Side-chain chemistry in a minibinder against Rof

How does a binder cover exposed nonpolar side chains while also satisfying the charged and polar groups around them? This is the problem posed by a site on Rof, a transcriptional antiterminator from Gammaproteobacteria. A helix presents methionine, valine and tyrosine among polar neighbours, nearby strands carry acidic side chains, and a loop adds an arginine.

Target sequence: MSDNPYQPIACGLHESYQYAVMSRTRLNLTWRDDAGQIHQARVLPIDVVTRNKAEYLIVRDPSGEALTVRLDRILGVINLTTGKNLE

Starting binder, 90 residues: STRAQKAFLRAAIRFLAPDEPTPLNALIRRVGPDSEEGPELRFIQARIRGRAEEALATEDPAVREKRRRTVAFQLRYLAGVIARAEAVLQ

The two are predicted to dock like this:
Amino acid sequence: MSDNPYQPIACGLHESYQYAVMSRTRLNLTWRDDAGQIHQARVLPIDVVTRNKAEYLIVRDPSGEALTVRLDRILGVINLTTGKNLE
Amino acid sequence: STRAQKAFLRAAIRFLAPDEPTPLNALIRRVGPDSEEGPELRFIQARIRGRAEEALATEDPAVREKRRRTVAFQLRYLAGVIARAEAVLQ
Repeated sequence: MSDNPYQPIACGLHESYQYAVMSRTRLNLTWRDDAGQIHQARVLPIDVVTRNKAEYLIVRDPSGEALTVRLDRILGVINLTTGKNLE
Repeated sequence: STRAQKAFLRAAIRFLAPDEPTPLNALIRRVGPDSEEGPELRFIQARIRGRAEEALATEDPAVREKRRRTVAFQLRYLAGVIARAEAVLQ
């Protein structure tokens, strides 16, 4: 677990998440949870929020449940409309 | 500057007002609720307005500027959707 303090992500990537939220683009999201375990899921990005000086992506998983993922814990993101990495 | 940041945000909120006779609301009515673009425009309108209100309420000028830049990006996205909607009406 090497990322306790939030590390800001690149502005271009932040805009790419905002674009996906606005366009309702589904994503294949790969991320690390608090325990260090890696998850992957098809998600619908709902919002990008700032809380306590950290930035989060709020997503809805296939079961309809909302998940909140810190942006610097995201390991990979594929735009499911284009099949390309989000960048 | 703080004055310019807030002026931009207030203008965005006014442009995105849901209950005013704005060109955006007129466009949404013209494309109609059964179009792809009408519901999309209403979703984007509500979302950007909410982000602009949040940014305007932000006390820290650096955070407010970051949020203002996000609103500016979102407005550029909206301009693209508006153009698509206008093209559909031609």

Every structure here is computed, and every effect comes from comparing modelled interfaces rather than from measurement. The binder meets Rof through its third and fourth helices. Each mutation is made in the working design, meaning the best binder so far, and is judged against it.

1. We begin with K66N, which is predicted to bind about as strongly as the working design. On binder helix 4, K66 only grazes target E55, and the asparagine only grazes target T50. One marginal contact replaces another, which may be why so little changes. K66 stays.

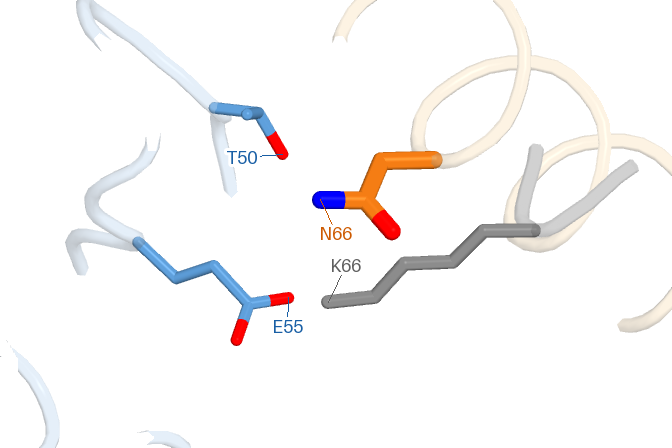
K66N beside target T50 and E55, with the old side chain in gray, the new one in orange and target residues in blue. In every panel, a dashed line is a polar contact in that particular model; the text goes by what most predictions agree on, which may be fewer bonds.

2. With R51F, predicted affinity falls far below that of the working design. R51, on binder helix 3, forms a salt bridge with D47 on a target strand. Phenylalanine offers that carboxylate neither a positive charge nor a hydrogen bond donor. The variant cannot be placed reliably on the target, so blaming the lost pairing is an inference. R51 stays.

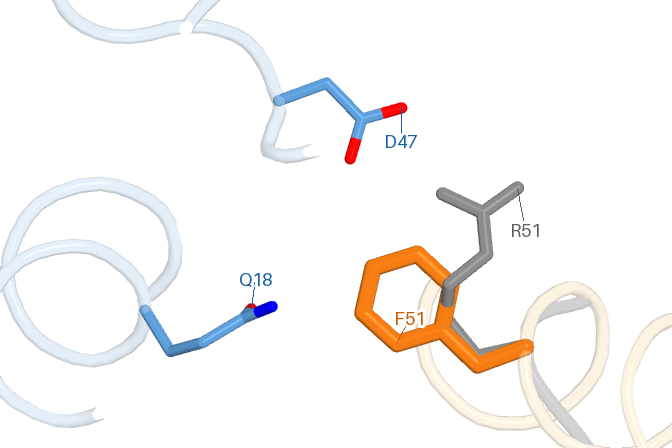
R51F laid onto the earlier design's pose, with target Q18 and D47.

3. As long as it carries R47S, the binder is expected to underperform the working design. R47, on binder helix 3, lies against target V21, M22 and D47 and forms a salt bridge with the last of these. Serine is probably too short to span that surface, although the variant gives no dependable pose to inspect. The mutation is dropped.

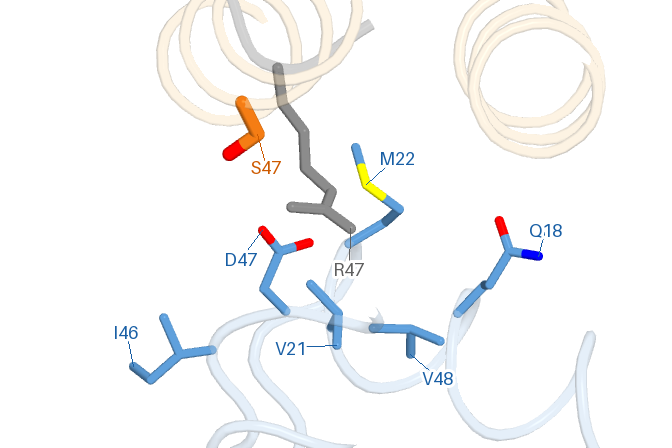
R47S with target residues including V21, M22 and D47.

4. R51K strongly favors predicted binding. Lysine preserves the salt bridge with target D47 and adds a hydrogen bond to the backbone of target V48, while binder Q74 loses its hydrogen bond to target Q18. The compact ammonium group seems to fit where it can serve both the carboxylate and the strand backbone. R51K enters the working design.

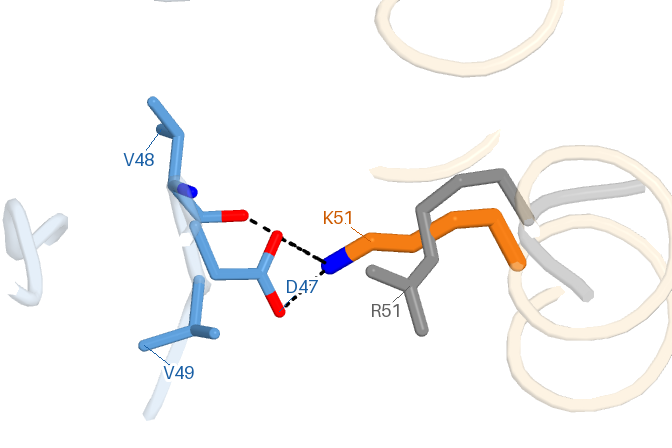
R51K with target D47, V48 and V49.

5. What F73R does to predicted binding is reduce it sharply. F73, on binder helix 4, rests against E15, Q18 and Y19 of the target helix. Arginine might look like a partner for the glutamate, but no trustworthy arrangement of the complex emerges. Losing a nonpolar packing surface is a plausible cause, and F73 stays.

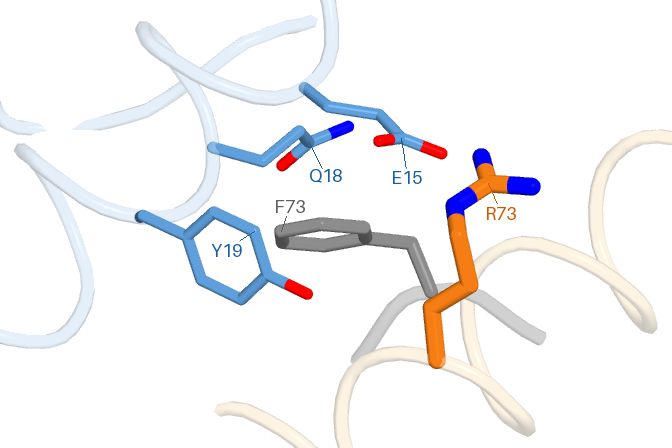
F73R with target E15, Q18 and Y19.

6. Next is R47Y, which is predicted to bind more strongly than the working design. At this stage the arginine touches target M22, hydrogen bonds to the backbone of target I46 and pairs with target D47. Tyrosine lies across target V21, M22 and D47 and hydrogen bonds to the aspartate. Elsewhere, binder F43 reaches target M22 and binder Q74 regains its bond to target Q18, while binder I44 and R76 lose their packing with target M22 and salt bridge with target E15, respectively. A ring tipped with a hydroxyl plausibly suits this boundary between nonpolar and acidic surface. R47Y is carried forward.

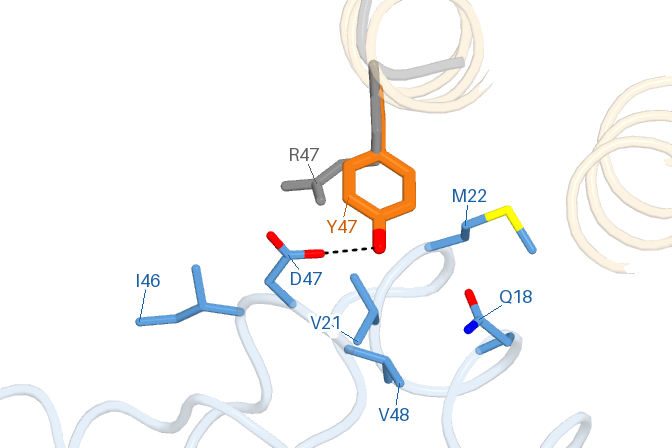
R47Y with target residues including V21, M22, I46 and D47.

7. For F73N, computed affinity drops relative to the working design. The phenylalanine, which now covers target E15, Q18 and M22, gives way to an amide that hydrogen bonds to E15. Binder I44 also settles back against target M22. These gains apparently do not repay the lost packing, so F73 remains.

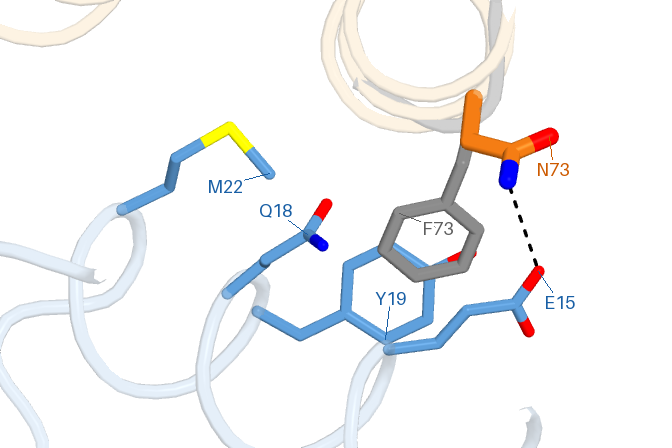
F73N with target E15, Q18, Y19 and M22.

8. With K51E included, the binder is predicted to fall behind the working design. The salt bridge to target D47 and the backbone hydrogen bond to target V48 both disappear, the glutamate finds no lasting partner, and the binder sits differently. A carboxylate can perform neither of the lysine's roles, which likely explains the decline. K51 stays.

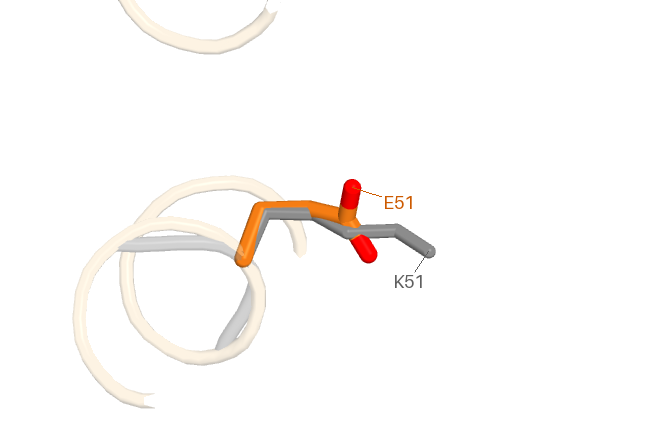
K51E with the old binder laid onto the new pose, where no target residue is near enough to draw.

9. F73V has a roughly neutral influence on modelled binding. Valine packs against target E15 and Y19, whereas the ring covers E15, Q18 and M22, and binder I44 picks up contact with target M22. Set beside arginine and asparagine, this suggests that nonpolar character matters more here than aromaticity. Without a clear gain, the working design keeps F73.

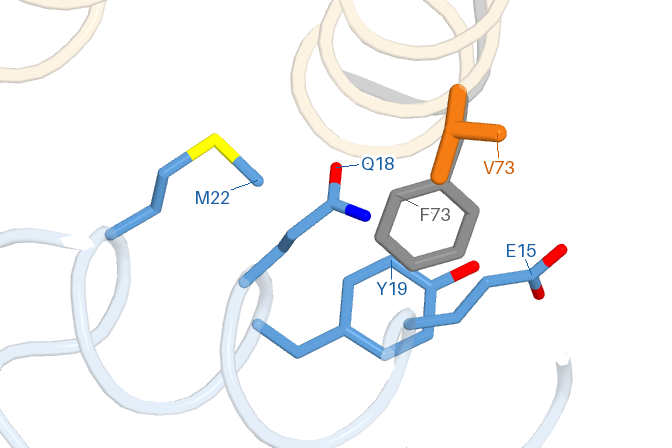
F73V with target E15, Q18, Y19 and M22.

10. The effect of F73D on predicted binding is a large reduction. Packing against target E15, Q18 and M22 is replaced by a negative charge close to E15. Aspartate is similar in size to asparagine, so repulsion between the two acids is a reasonable explanation for its heavier penalty. The mutation is set aside.

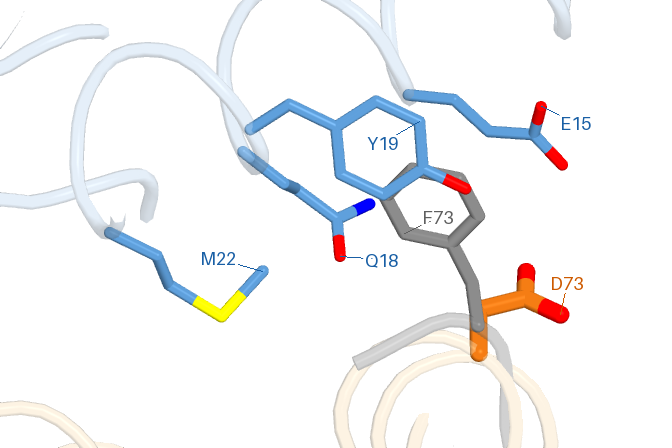
F73D with target E15, Q18, Y19 and M22.

11. Consider K66H, a variant expected to bind about as well as the working design. By now K66 forms a salt bridge with target E55. Histidine instead hydrogen bonds to target T50 and E55 and leans against the threonine. The two arrangements seem to be of similar value, and K66 is retained.

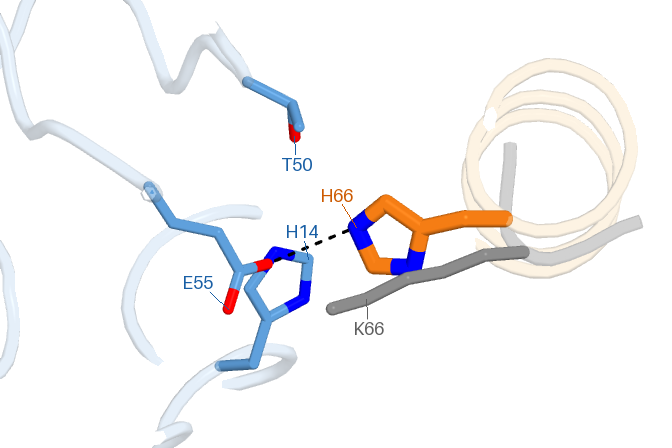
K66H with target H14, T50 and E55.

12. With K66R, predicted affinity is essentially unchanged. Arginine makes the same salt bridge to target E55 that lysine does. In contrast to binder position 51, this position seems indifferent to the shape of the cation. The working design keeps its lysine.

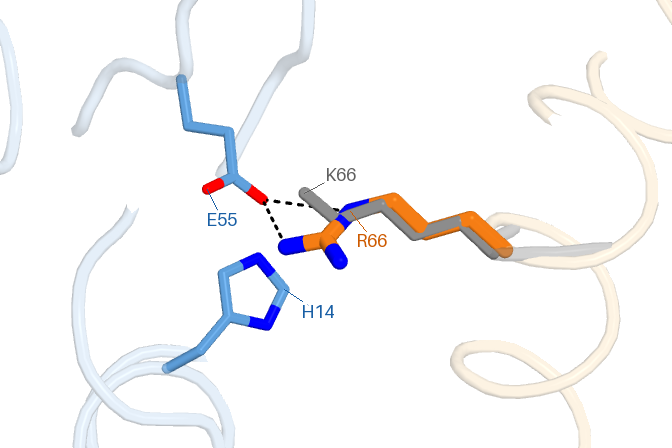
K66R with target H14 and E55.

13. A binder that includes R67H is expected to trail the working design by a wide margin. R67, on binder helix 4, donates a hydrogen bond to the backbone of target T50. Histidine holds no consistent contact, and the binder adopts another pose. The shorter side chain probably cannot reach the strand, removing a link that helps position the binder. R67 stays.

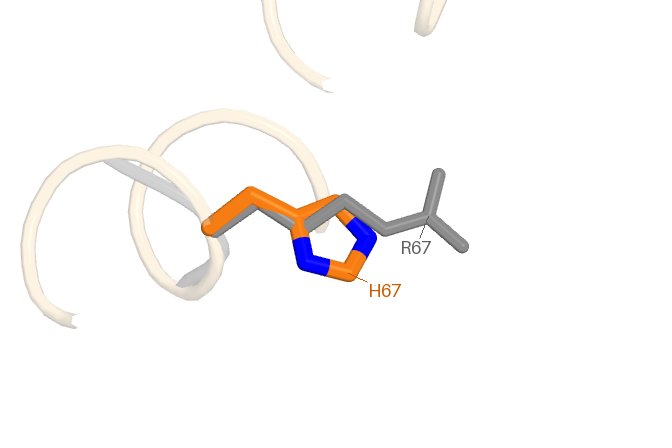
R67H with the old binder laid onto the new pose, and no target residue within drawing distance.

14. I44W strongly disfavors predicted binding. I44, on binder helix 3, only brushes target M22, whereas tryptophan packs against it. However, binder F43 loses contact with target M22 and R24, and binder Y47 loses target V21. The bulky indole appears to win its own contact at its neighbours' expense, so I44 is kept.

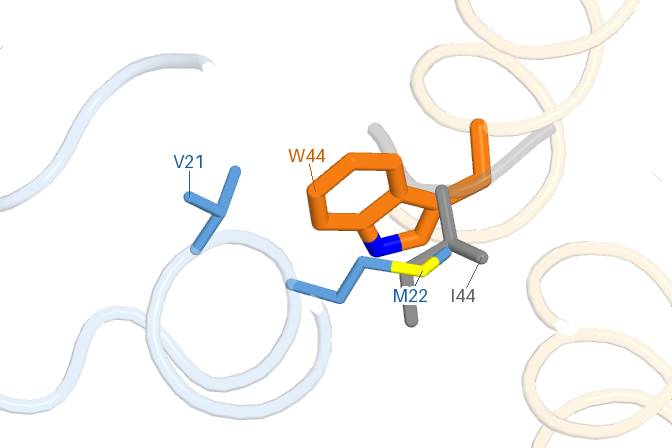
I44W with target V21 and M22.

15. What Q74I does to modelled binding is weaken it. Q74, on binder helix 4, hydrogen bonds to target Q18 and lies against target M22. Isoleucine touches both, but its side chain cannot hydrogen bond. Binder Y47 gains a bond to target Q18, while binder I48 loses target M22 and binder F73 loses target Q18. Both the missing amide and the disturbed packing may contribute. Q74 stays.

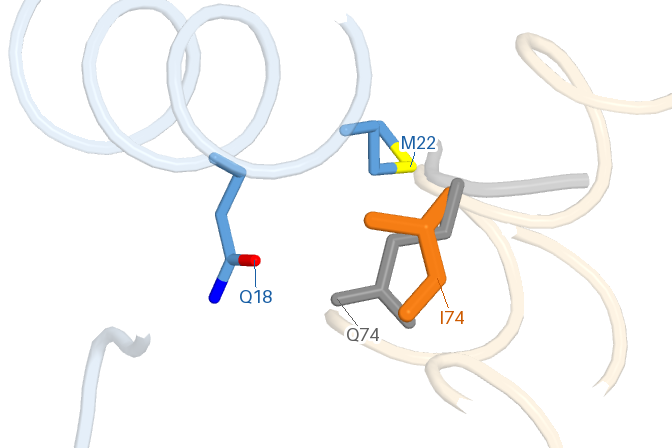
Q74I with target Q18 and M22.

16. Now take K51A, which is predicted to bind more weakly than the working design. Alanine keeps neither the salt bridge to target D47 nor the hydrogen bond to target V48, makes no stable contact of its own, and the pose changes. Since it adds neither bulk nor negative charge, the result suggests that the lysine's interactions are valuable in themselves. K51 remains.

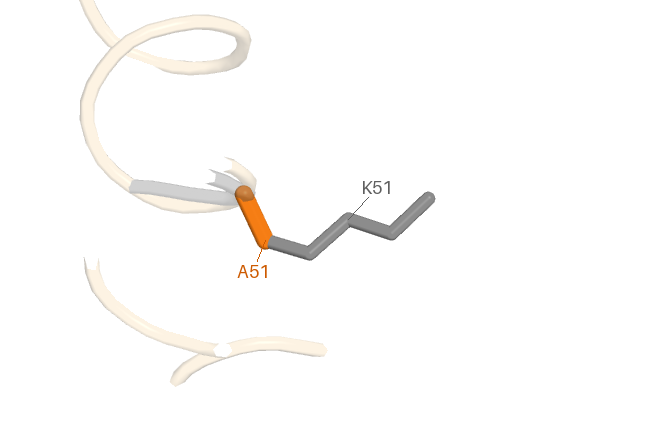
K51A with the old binder laid onto the new pose, and no target residue close enough to show.

17. With P39E, predicted affinity improves on the working design. P39, on binder helix 3, has no persistent contact with Rof. Glutamate forms a salt bridge with R24 in the target loop, and the likely benefit is that this extends the interface with a complementary charge. P39E joins the working design.

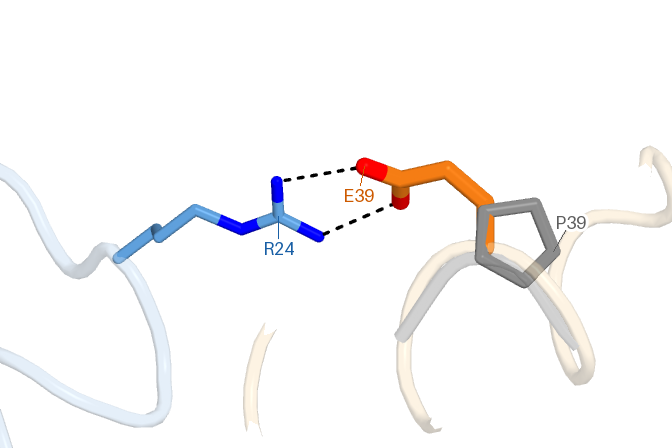
P39E with target R24.

18. As long as Q74L is present, the binder is expected to underperform the working design. Leucine packs against target Q18 and M22 but gives up the glutamine's hydrogen bond. Binder Y47 again bonds to target Q18, while binder F73 loses target M22 and binder Y77 loses target S23. Two differently branched nonpolar residues thus fare alike, which points to a role for the amide. Q74 is retained.

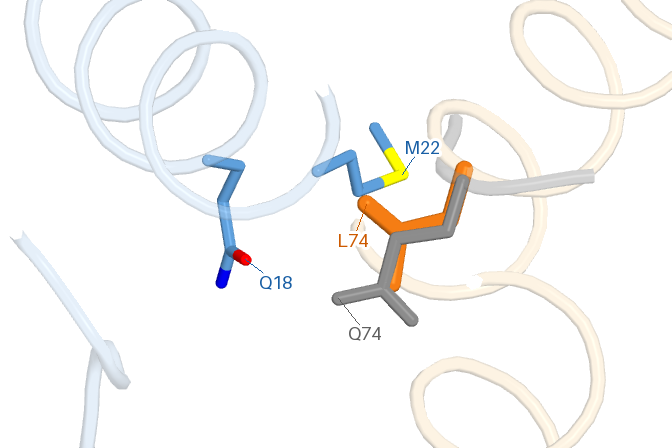
Q74L with target Q18 and M22.

19. F43E disfavors binding in the prediction. F43, on binder helix 3, rests against target M22 and R24. Glutamate forms a salt bridge with that arginine, but binder E39 loses its own, and binder I48 loses contact with target M22. The variant seems merely to move an existing salt bridge while sacrificing packing. F43 stays.

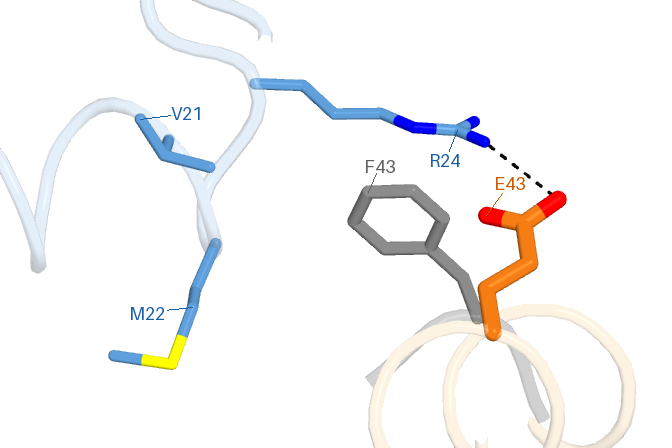
F43E with target V21, M22 and R24.

The best design overall is variant 17, which combines P39E, R47Y and R51K. It is predicted to bind far better than the starting binder, and its interface is modelled with confidence.

Final sequence: STRAQKAFLRAAIRFLAPDEPTPLNALIRRVGPDSEEGEELRFIQAYIRGKAEEALATEDPAVREKRRRTVAFQLRYLAGVIARAEAVLQ

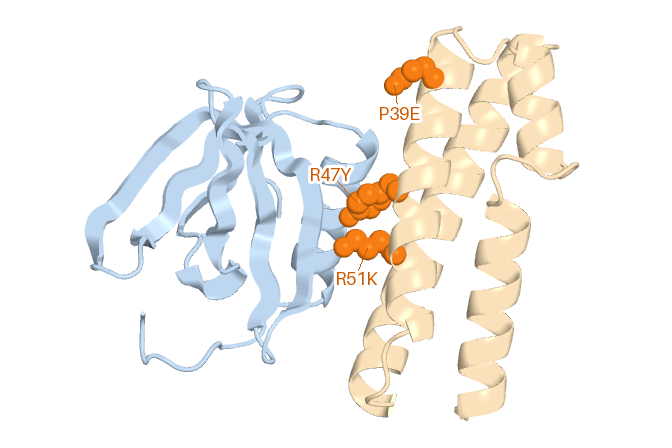
The whole final complex, with the target in pale blue, the binder in pale orange and the side chains that differ from the start as orange spheres.

What does Rof want from a binder? The predictions favor close packing around target M22, supplied by binder F43, Y47, I48, F73, Q74 and Y77, with binder T70 against target Q18. Binder position 47 does best with tyrosine, which combines packing with a hydrogen bond to target D47. Position 73 favors a nonpolar residue, either phenylalanine or valine, and position 74 favors glutamine, which can bond to target Q18.

Around this patch, the predictions favor well-placed polar partners on the binder: lysine at 51 for target D47 and the V48 backbone, arginine at 67 for the target T50 backbone, and glutamate at 39 for target R24. Binder position 66 accepts several polar side chains. The choices to avoid in the binder are serine at 47, loss of the positive charge at 51, histidine at 67, polar or charged residues at 73, aliphatic residues at 74, tryptophan at 44, and an acid at 43 that competes for the same target arginine.